# Tuning an antibody Fv against a Gelderlandvirus DUF1292 protein

The target was a DUF1292 domain-containing protein from Gelderlandvirus.

Target sequence (residues written without a prefix): MTVMNFKGVGREATVIDTSFDEISVLNLDVIEHDYQGQNYELVSIIRKDADGNTEISLMKAEAEKLRDYLNVVLPTMKGNE

Starting Fv (heavy chain H: and light chain L:, each numbered sequentially): VH: QVQLQESGPGLVKPSETLSLTCTVSGGSISSERDFWTWIRQSPGKGLEWIGHIHHSGKTSYNPSLKSRLTISIDTSKTQFSLKLSSVTAADTAIYYCVRDDIVIALDIWGQGTMVTVSS VL: DIQMTQSPSSLSASVGDRVTITCQASQDLSNFLNWYQQKPGKAPKLLIYDSKKLQTGVPSRFSGSGSGTDFTFTISSLQPEDIATYFCQHIKIKPGAFGGGTKVEIK

Modelled complex:
Amino acid sequence: MTVMNFKGVGREATVIDTSFDEISVLNLDVIEHDYQGQNYELVSIIRKDADGNTEISLMKAEAEKLRDYLNVVLPTMKGNE
Amino acid sequence: QVQLQESGPGLVKPSETLSLTCTVSGGSISSERDFWTWIRQSPGKGLEWIGHIHHSGKTSYNPSLKSRLTISIDTSKTQFSLKLSSVTAADTAIYYCVRDDIVIALDIWGQGTMVTVSS
Amino acid sequence: DIQMTQSPSSLSASVGDRVTITCQASQDLSNFLNWYQQKPGKAPKLLIYDSKKLQTGVPSRFSGSGSGTDFTFTISSLQPEDIATYFCQHIKIKPGAFGGGTKVEIK
């Protein structure tokens, strides 16, 4: 069972999934990053589960490619039926 | 409000088994988000994560204690428990049961119970 | 294993002072670090999770910052009720190790 909970403030969202008798959390946000005097915004993807936590940060262009990829593949995927 | 309360003997002899129970009240022990956790605190080692159990029965243990450690859950009694075998003076500590909310962290703590390992 | 180095081990400050405590990790934690307060004779209390998220009911004078290996906890204006020991804990992987603690006293 998948439970989705989007916070209505800012750009953060949290998704909770309980499929396969295991819980996982997907937290999505936009974060600031300073590099060589430049301020960038990154998409932060966090996954939490029973064993630990993982974060991936994407540049905007990388996030756009991910969006495009997901739009192509998701209609063809088996899943949440 | 969810409350956690530790119970068990405060004095344990060396080489015997330390056994504690945590009673959960004011809420469900079967929440999917919650990992029911044991943590101890001693002057020598500070705060130390011992292990946790999910209501499904799945456990995770600190490798340093794993060979001596069993954590179990009884959802019908709204309790989870700790057994630590072959104790020594190094196991003397305050033992806390704690709710670990997977989204947040260790957000609800019991008051703690002192366990002394002594002849 | 991920080691946590917390400093200082103790400090004294006046009411109204800005207090800063640091934790360093031996490995990259991303933002997976929490801060706890423990008053004498009491269980720890969660103040900040995931480096900078304030727990519900925690006063805004408490804040956290940092990512990767270096993390900072700040009390913007020390109050008498903030006398406590403060701990960091990583949650990158289990077991989540705690820092050694920082005892905060009023001068």

All structures and binding changes described here were predicted by computer, not measured in the lab.

## 1. H:F35D

The starting Fv served as the first template. Its H:F35, in CDR-H1, rested against the target loop residues I23 and A50.

The H:F35D variant looked like a worse binder than the template in the prediction, and was dropped. The model could not place it on the target with confidence. A short, charged aspartate was probably a poor substitute for a ring covering nonpolar side chains.

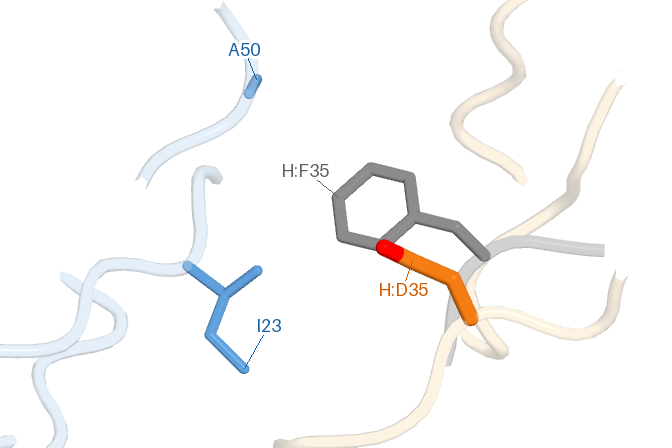
H:F35D near I23 and A50, with the old side chain in gray, the new one in orange and target residues in blue. Here and below, any dashes link polar atoms that lie close in one sampled model; the description keeps to bonds found in a majority of the models.

## 2. H:H54Y

In CDR-H2, H:H54 only grazed I23.

Following H:H54Y, the complex was predicted to be more stable, and this mutant became the template. The tyrosine lay along D21, E22 and I23. Nearby, H:S56 met D21 and hydrogen-bonded to its backbone, while H:K58 reached E22. A salt bridge from L:K53 to E12 disappeared. The longer ring seemed to let CDR-H2 settle against this acidic loop.

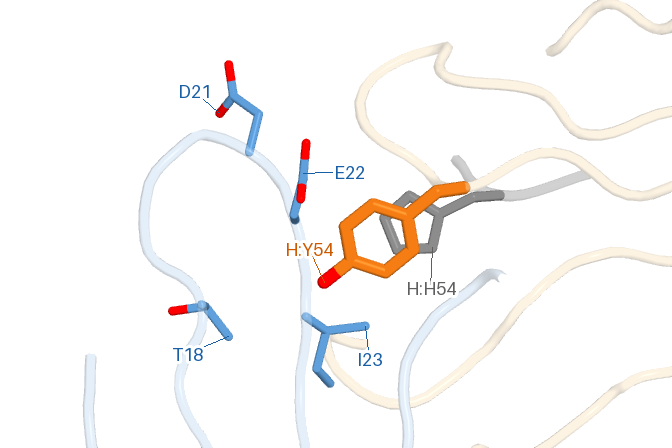
H:H54Y with T18, D21, E22 and I23.

## 3. L:F32M

L:F32, in CDR-L1, covered the target strand residues I46, N53, T54 and E55.

L:F32M was predicted to be detrimental to binding and was not kept. Methionine held on to N53 alone. The hydrogen bonds from H:V103 to K48 and from L:K94 to A50 vanished, although L:S30 met E55 and the L:K53 bridge to E12 returned. A flexible chain apparently could not cover the strands as a flat ring did.

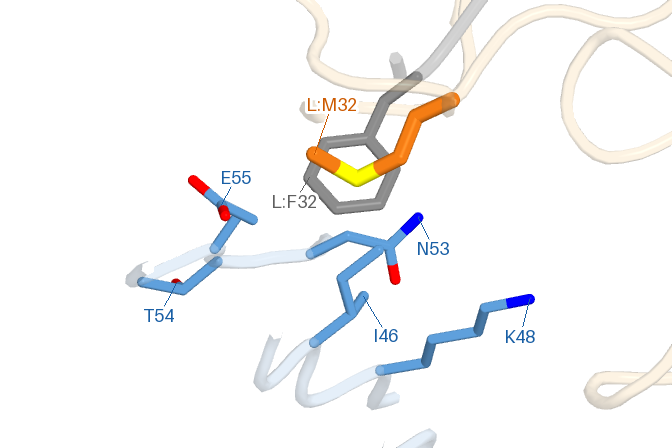
L:F32M with I46, K48, N53, T54 and E55.

## 4. H:V103L + L:I91T

H:V103, in CDR-H3, sat against V25 and hydrogen-bonded to K48 through its own backbone. L:I91, in CDR-L3, used its backbone to bond with N53.

With H:V103L + L:I91T in place, predicted binding rose, and both were carried forward. Leucine stayed on V25 but lost the K48 bond. Threonine kept the backbone bond to N53 and added one from its side chain. A hydroxyl was a plausible partner for that amide, but neither substitution was tested alone.

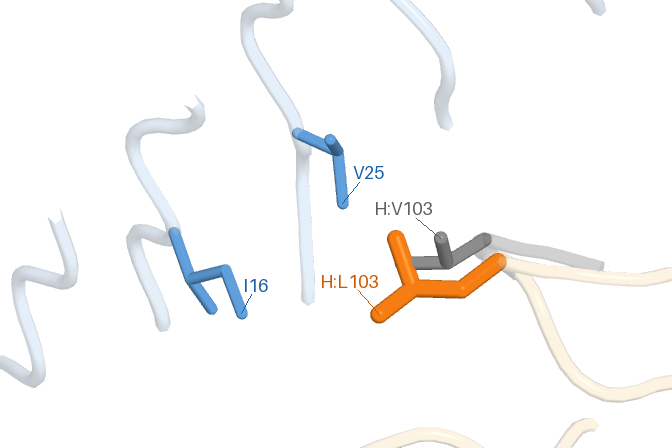
H:V103L with I16 and V25.

## 5. H:S56K + L:S30N + L:T91N

H:S56 touched D21 and bonded to its backbone. L:S30, in CDR-L1, touched and hydrogen-bonded to E55, and L:T91 held N53 through both backbone and side chain.

Predicted affinity for this triple mutant was compromised, so the template stood. H:K56 traded the hydrogen bond for a salt bridge with D21. L:N30 merely touched E55, L:N91 kept only its backbone bond, and H:K58 lost a bond to the F20 backbone. The new charge pair may not have repaid the loss of these small hydroxyl groups.

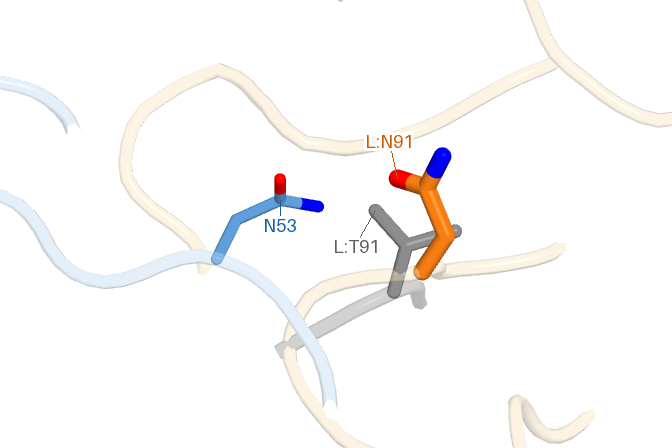
L:T91N with N53.

## 6. H:Y54W

H:Y54 lay along D21, E22 and I23.

The computed verdict on H:Y54W was neutral, and tyrosine stayed. Tryptophan covered the same residues. H:S56 let go of D21, while H:K58 shifted its hydrogen bond from the backbone of F20 to that of D21. The loop seemed to have room for a bigger ring without rewarding it.

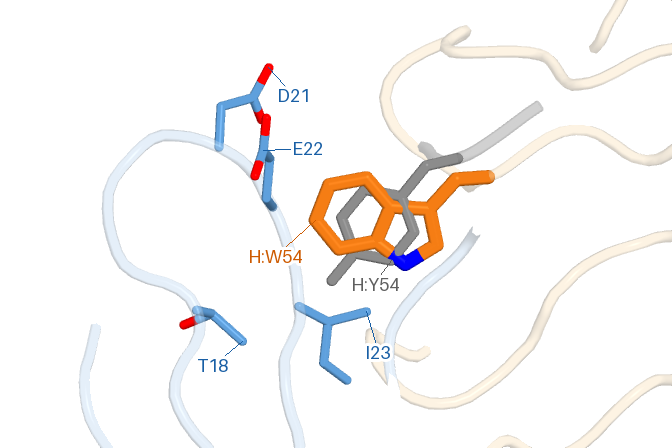
H:Y54W with T18, D21, E22 and I23.

## 7. L:F32I

The ring of L:F32 spanned I46 and the stretch from N53 to E55.

The L:F32I variant was predicted to be a far worse binder than the template and was discarded. No reliable binding arrangement emerged. Since isoleucine is thoroughly nonpolar, greasiness alone was apparently not enough, and its branched shape may have fitted the strands poorly.

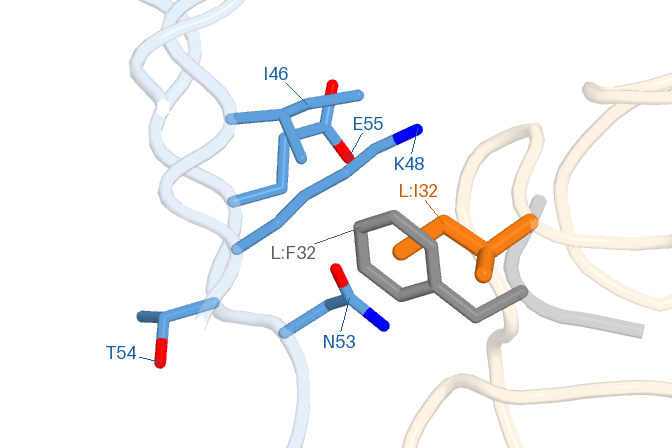
L:F32I with I46, K48, N53, T54 and E55.

## 8. H:S56R + L:F32Q + L:D50W

H:S56 bonded to the D21 backbone, L:F32 covered the strands around N53, and L:D50, in CDR-L2, formed a salt bridge with K48.

Following these substitutions, the modelled complex was far less stable, and none was kept. Its geometry was too uncertain to read contacts from. Losing the L:F32 ring had already been costly, and tryptophan could not replace the charge opposite K48, but the damage could not be apportioned.

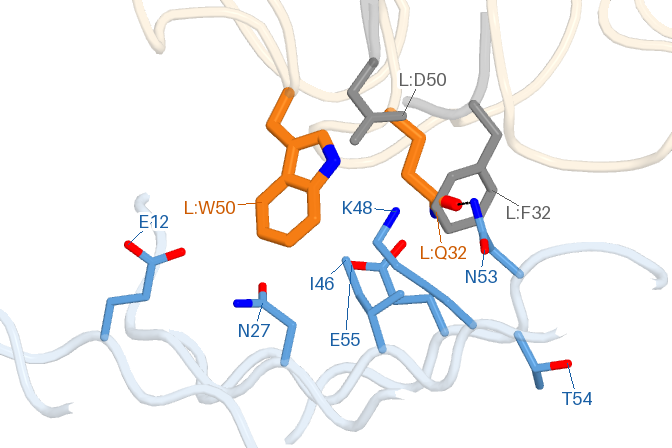
L:F32Q and L:D50W with E12, N27, I46, K48, N53, T54 and E55.

## 9. H:F35Y

In the current template, H:F35 touched E22 as well as I23 and A50.

H:F35Y was predicted to be neutral for binding, so phenylalanine remained. Tyrosine stayed on I23 and A50 but no longer met E22. The ring probably did the useful work, with the hydroxyl finding no partner on the target.

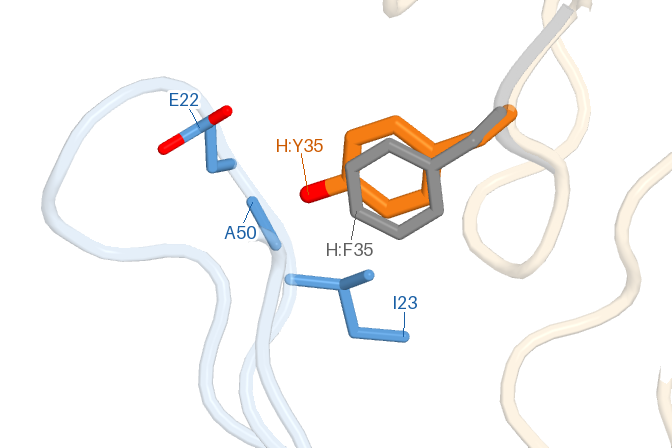
H:F35Y with E22, I23 and A50.

## 10. H:F35E

This mutant again replaced the phenylalanine lying against E22, I23 and A50.

With H:F35E in place, predicted binding fell sharply, and the template was unchanged. Glutamate only brushed D49 and A50. H:Y54 left D21 and met A50, H:H52 lost A50, and H:I102 lost D49. As with aspartate, the likely problem was stripping away nonpolar cover while putting a negative charge near E22 and D49.

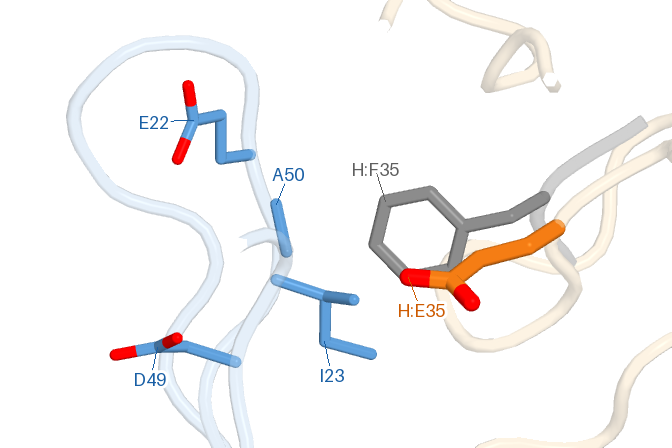
H:F35E with E22, I23, D49 and A50.

## 11. H:Y54F

This substitution removed only the hydroxyl from H:Y54, the ring on D21, E22 and I23.

Affinity for H:Y54F was predicted to be compromised, and tyrosine was retained. Phenylalanine touched the same residues. H:K58 lost its bond to F20, but that had also happened with tryptophan at no net cost, so the contacts did not explain the result. This acidic loop may prefer a large ring carrying a polar group, as tyrosine and tryptophan both do.

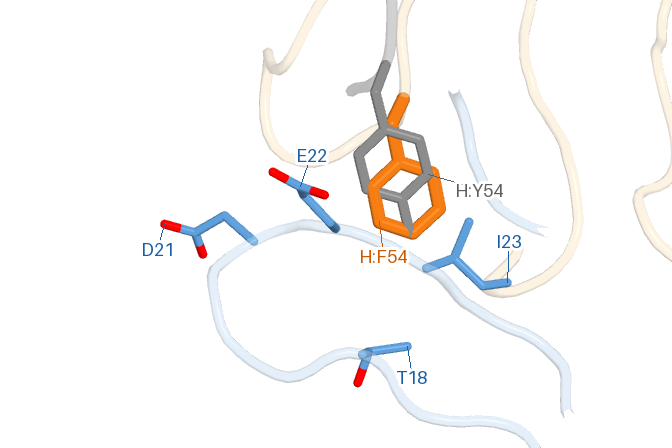
H:Y54F with T18, D21, E22 and I23.

## 12. H:L103T + L:N31S

H:L103 rested on V25, while L:N31, in CDR-L1, made only glancing contact with I46.

The prediction for H:L103T + L:N31S came out neutral, and neither was adopted. Threonine still met V25, and serine skimmed I46 and E55. H:R33 gained contact with I23, L:K53 bridged to E12, and L:K92 added a bond to the N53 backbone. Meanwhile H:S56 lost D21 and H:K58 lost F20. These shifts may have roughly cancelled.

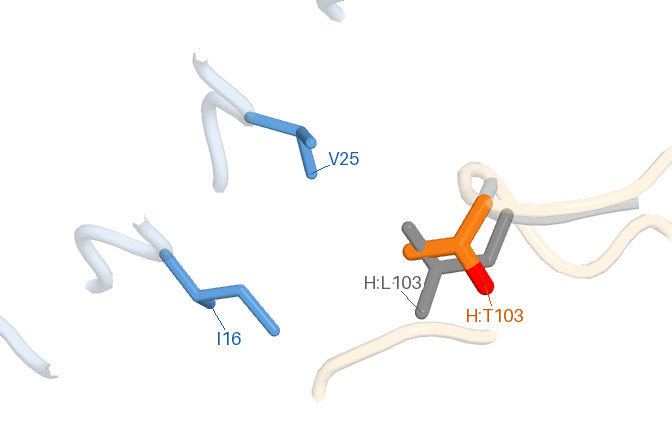
H:L103T with I16 and V25.

## 13. H:S60K

H:S60, in CDR-H2, was just within reach of the target loop residue D51.

The H:S60K variant looked like a better binder in the prediction and became the template. Lysine lay against D51 and formed a salt bridge with it, although L:K94 lost its bond to the A50 backbone. Its length and positive charge probably turned a marginal contact into a useful one.

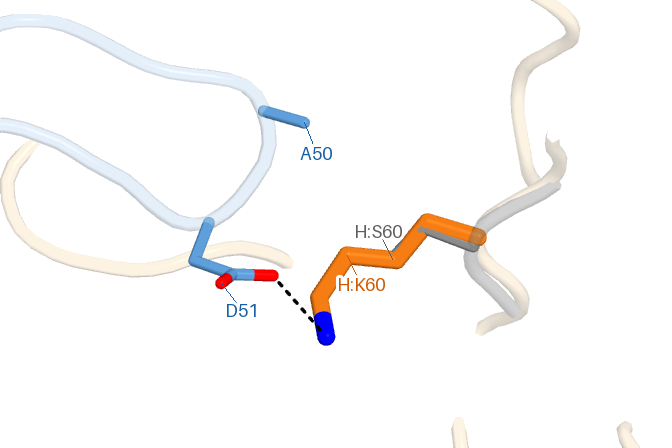
H:S60K with A50 and D51.

## 14. H:Y54N + L:I93Y + L:K94D

H:Y54 covered D21 to I23. In CDR-L3, L:I93 lightly touched D51 and G52, and L:K94 shared a backbone-to-backbone hydrogen bond with D51.

Following these substitutions, the complex was predicted to be much less stable, and the mutant was set aside. H:N54 offered only a bond to the D21 backbone. L:Y93 grazed D51, and L:D94 lost the backbone bond, just skimming A50 and D51. H:E32 gained a bond to T18 and H:K58 a salt bridge to E22, but other heavy-chain contacts with D21, E22 and A50 went. The missing ring and the acid beside D51 were both plausible causes.

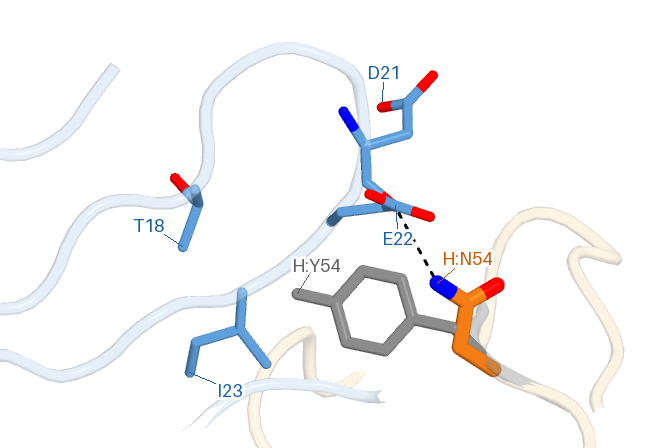
H:Y54N with T18, D21, E22 and I23.

## 15. H:F35I + H:Y54N + H:S56T

H:F35 touched E22, I23 and A50, H:Y54 ran along D21 to I23, and H:S56 bonded to the D21 backbone.

Together, the substitutions were predicted to be detrimental to binding and were not kept. H:I35 reached only A50, H:N54 bonded to the D21 backbone, and H:T56 touched D21 without a hydrogen bond. H:K58 left D21 and bridged to E22, H:E32 met T18, and L:K94 regained its A50 bond. Those additions probably could not make up for taking both rings off I23.

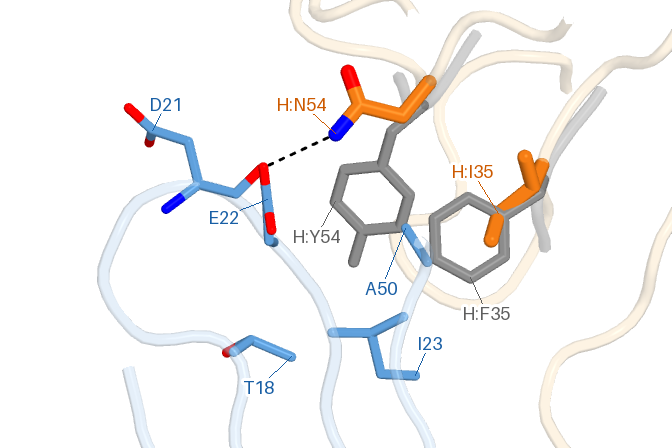
H:Y54N and H:F35I with T18, D21, E22, I23 and A50.

## 16. H:F35Y

H:F35Y returned, now on the template carrying H:K60, where phenylalanine still touched E22, I23 and A50.

With tyrosine in place, predicted binding stayed level, and the template did not change. Once more the ring kept I23 and A50 and gave up E22, suggesting that the lysine had not altered this site's preferences.

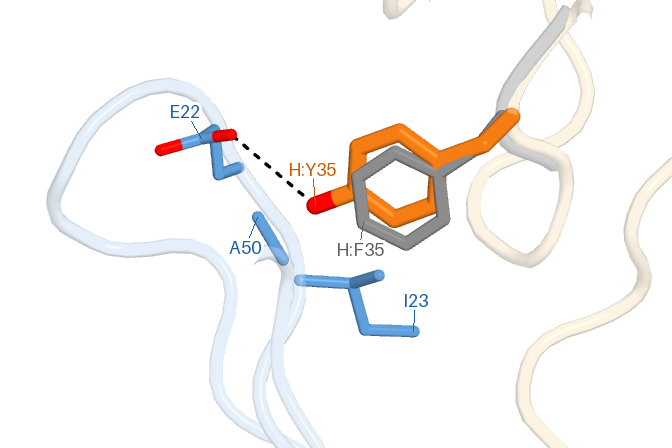
H:F35Y with E22, I23 and A50, on the template carrying H:K60.

## 17. H:E32I + H:R33F + H:F35W

In CDR-H1, H:E32 by now only brushed T18 and I23, and H:R33 only brushed I23. H:F35 sat against E22, I23 and A50.

Predicted affinity for H:E32I + H:R33F + H:F35W improved, making this the new template. H:I32 settled on T18 and H:F33 on the strand residue I16. H:W35 covered I23, D49 and A50 and hydrogen-bonded to E22, while H:I102 gained S24. Nonpolar side chains likely suited I16 and T18 better than loosely engaged charges, and tryptophan combined a broad ring with a hydrogen-bond donor. No single substitution could be given the credit.

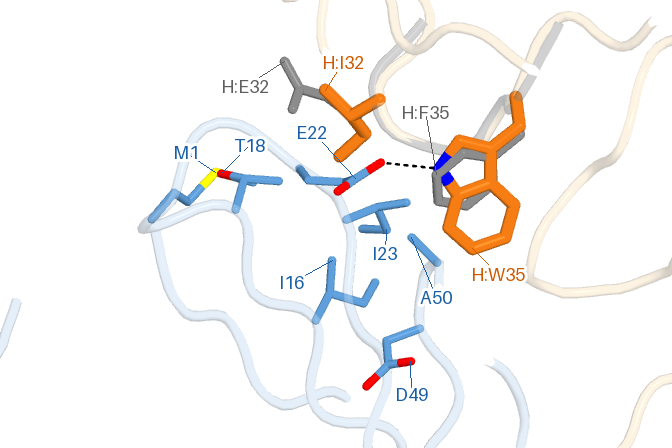
H:F35W and H:E32I with M1, I16, T18, E22, I23, D49 and A50.

## 18. L:F32A

L:F32 now contacted K48 in addition to I46, N53, T54 and E55.

The computed verdict on L:F32A was a loss, so phenylalanine stayed. Alanine touched only N53. L:T91 lost its hydrogen bonding to N53, although L:K92 added a bond to that residue's backbone. The ring probably both covered the strands and helped position CDR-L3.

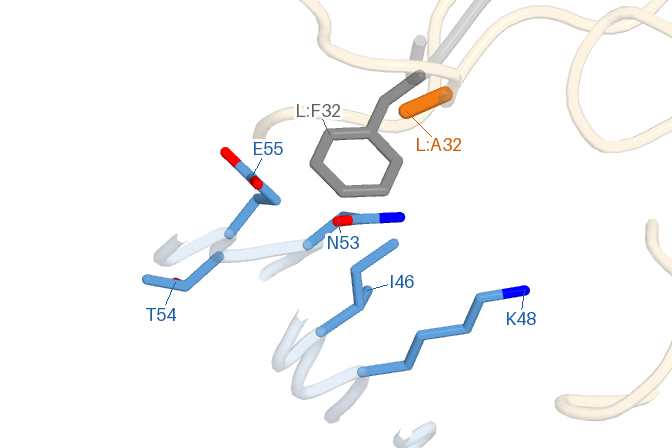
L:F32A with I46, K48, N53, T54 and E55.

## The final design and what the predictions favored

The best design overall was mutant 17, carrying H:E32I + H:R33F + H:F35W + H:H54Y + H:S60K + H:V103L + L:I91T. It was predicted to bind far better than the starting Fv, with a confidently modelled interface.

Final sequence: VH: QVQLQESGPGLVKPSETLSLTCTVSGGSISSIFDWWTWIRQSPGKGLEWIGHIYHSGKTKYNPSLKSRLTISIDTSKTQFSLKLSSVTAADTAIYYCVRDDILIALDIWGQGTMVTVSS VL: DIQMTQSPSSLSASVGDRVTITCQASQDLSNFLNWYQQKPGKAPKLLIYDSKKLQTGVPSRFSGSGSGTDFTFTISSLQPEDIATYFCQHTKIKPGAFGGGTKVEIK

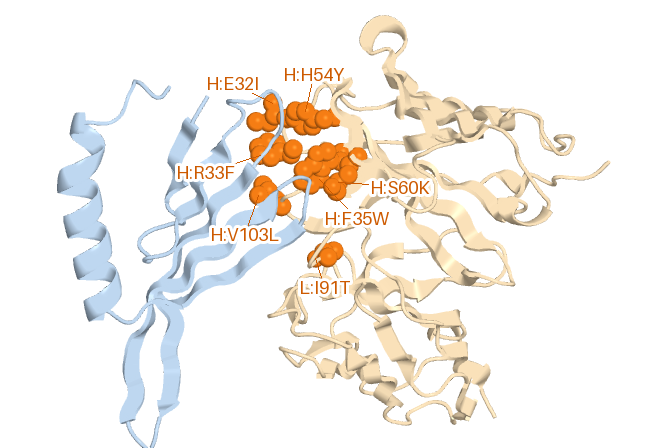
The final complex, with the target in pale blue, the binder in pale orange and the side chains that differ from the start as orange spheres.

Above all, the predictions favored aromatic rings at three positions. L:32 needed phenylalanine across I46, K48 and N53 to E55, and every replacement tried fared worse. H:35 accepted phenylalanine or tyrosine over I23 and A50, and tryptophan featured in the best design. H:54 did best with tyrosine or tryptophan along D21 to I23.

Around those rings, the favored design placed nonpolar side chains at H:32, H:33, H:102 and H:103, against T18, I16 and the I23 to V25 stretch. It paired a lysine at H:60 with D51, a predicted gain on its own, and retained L:D50 opposite K48. Small hydroxyl residues at H:56 and L:91 bonded to D21 and N53, though these were only varied alongside other positions. The backbones of L:K92 and L:K94 held N53 and D51.

The predictions argued against acids at H:35, non-aromatic residues at L:32 and plain phenylalanine at H:54. Asparagine at H:54 and an acid at L:94 were also suspect, though seen only in combinations. New salt bridges did not rescue mutants that gave up ring coverage or hydrogen bonds elsewhere.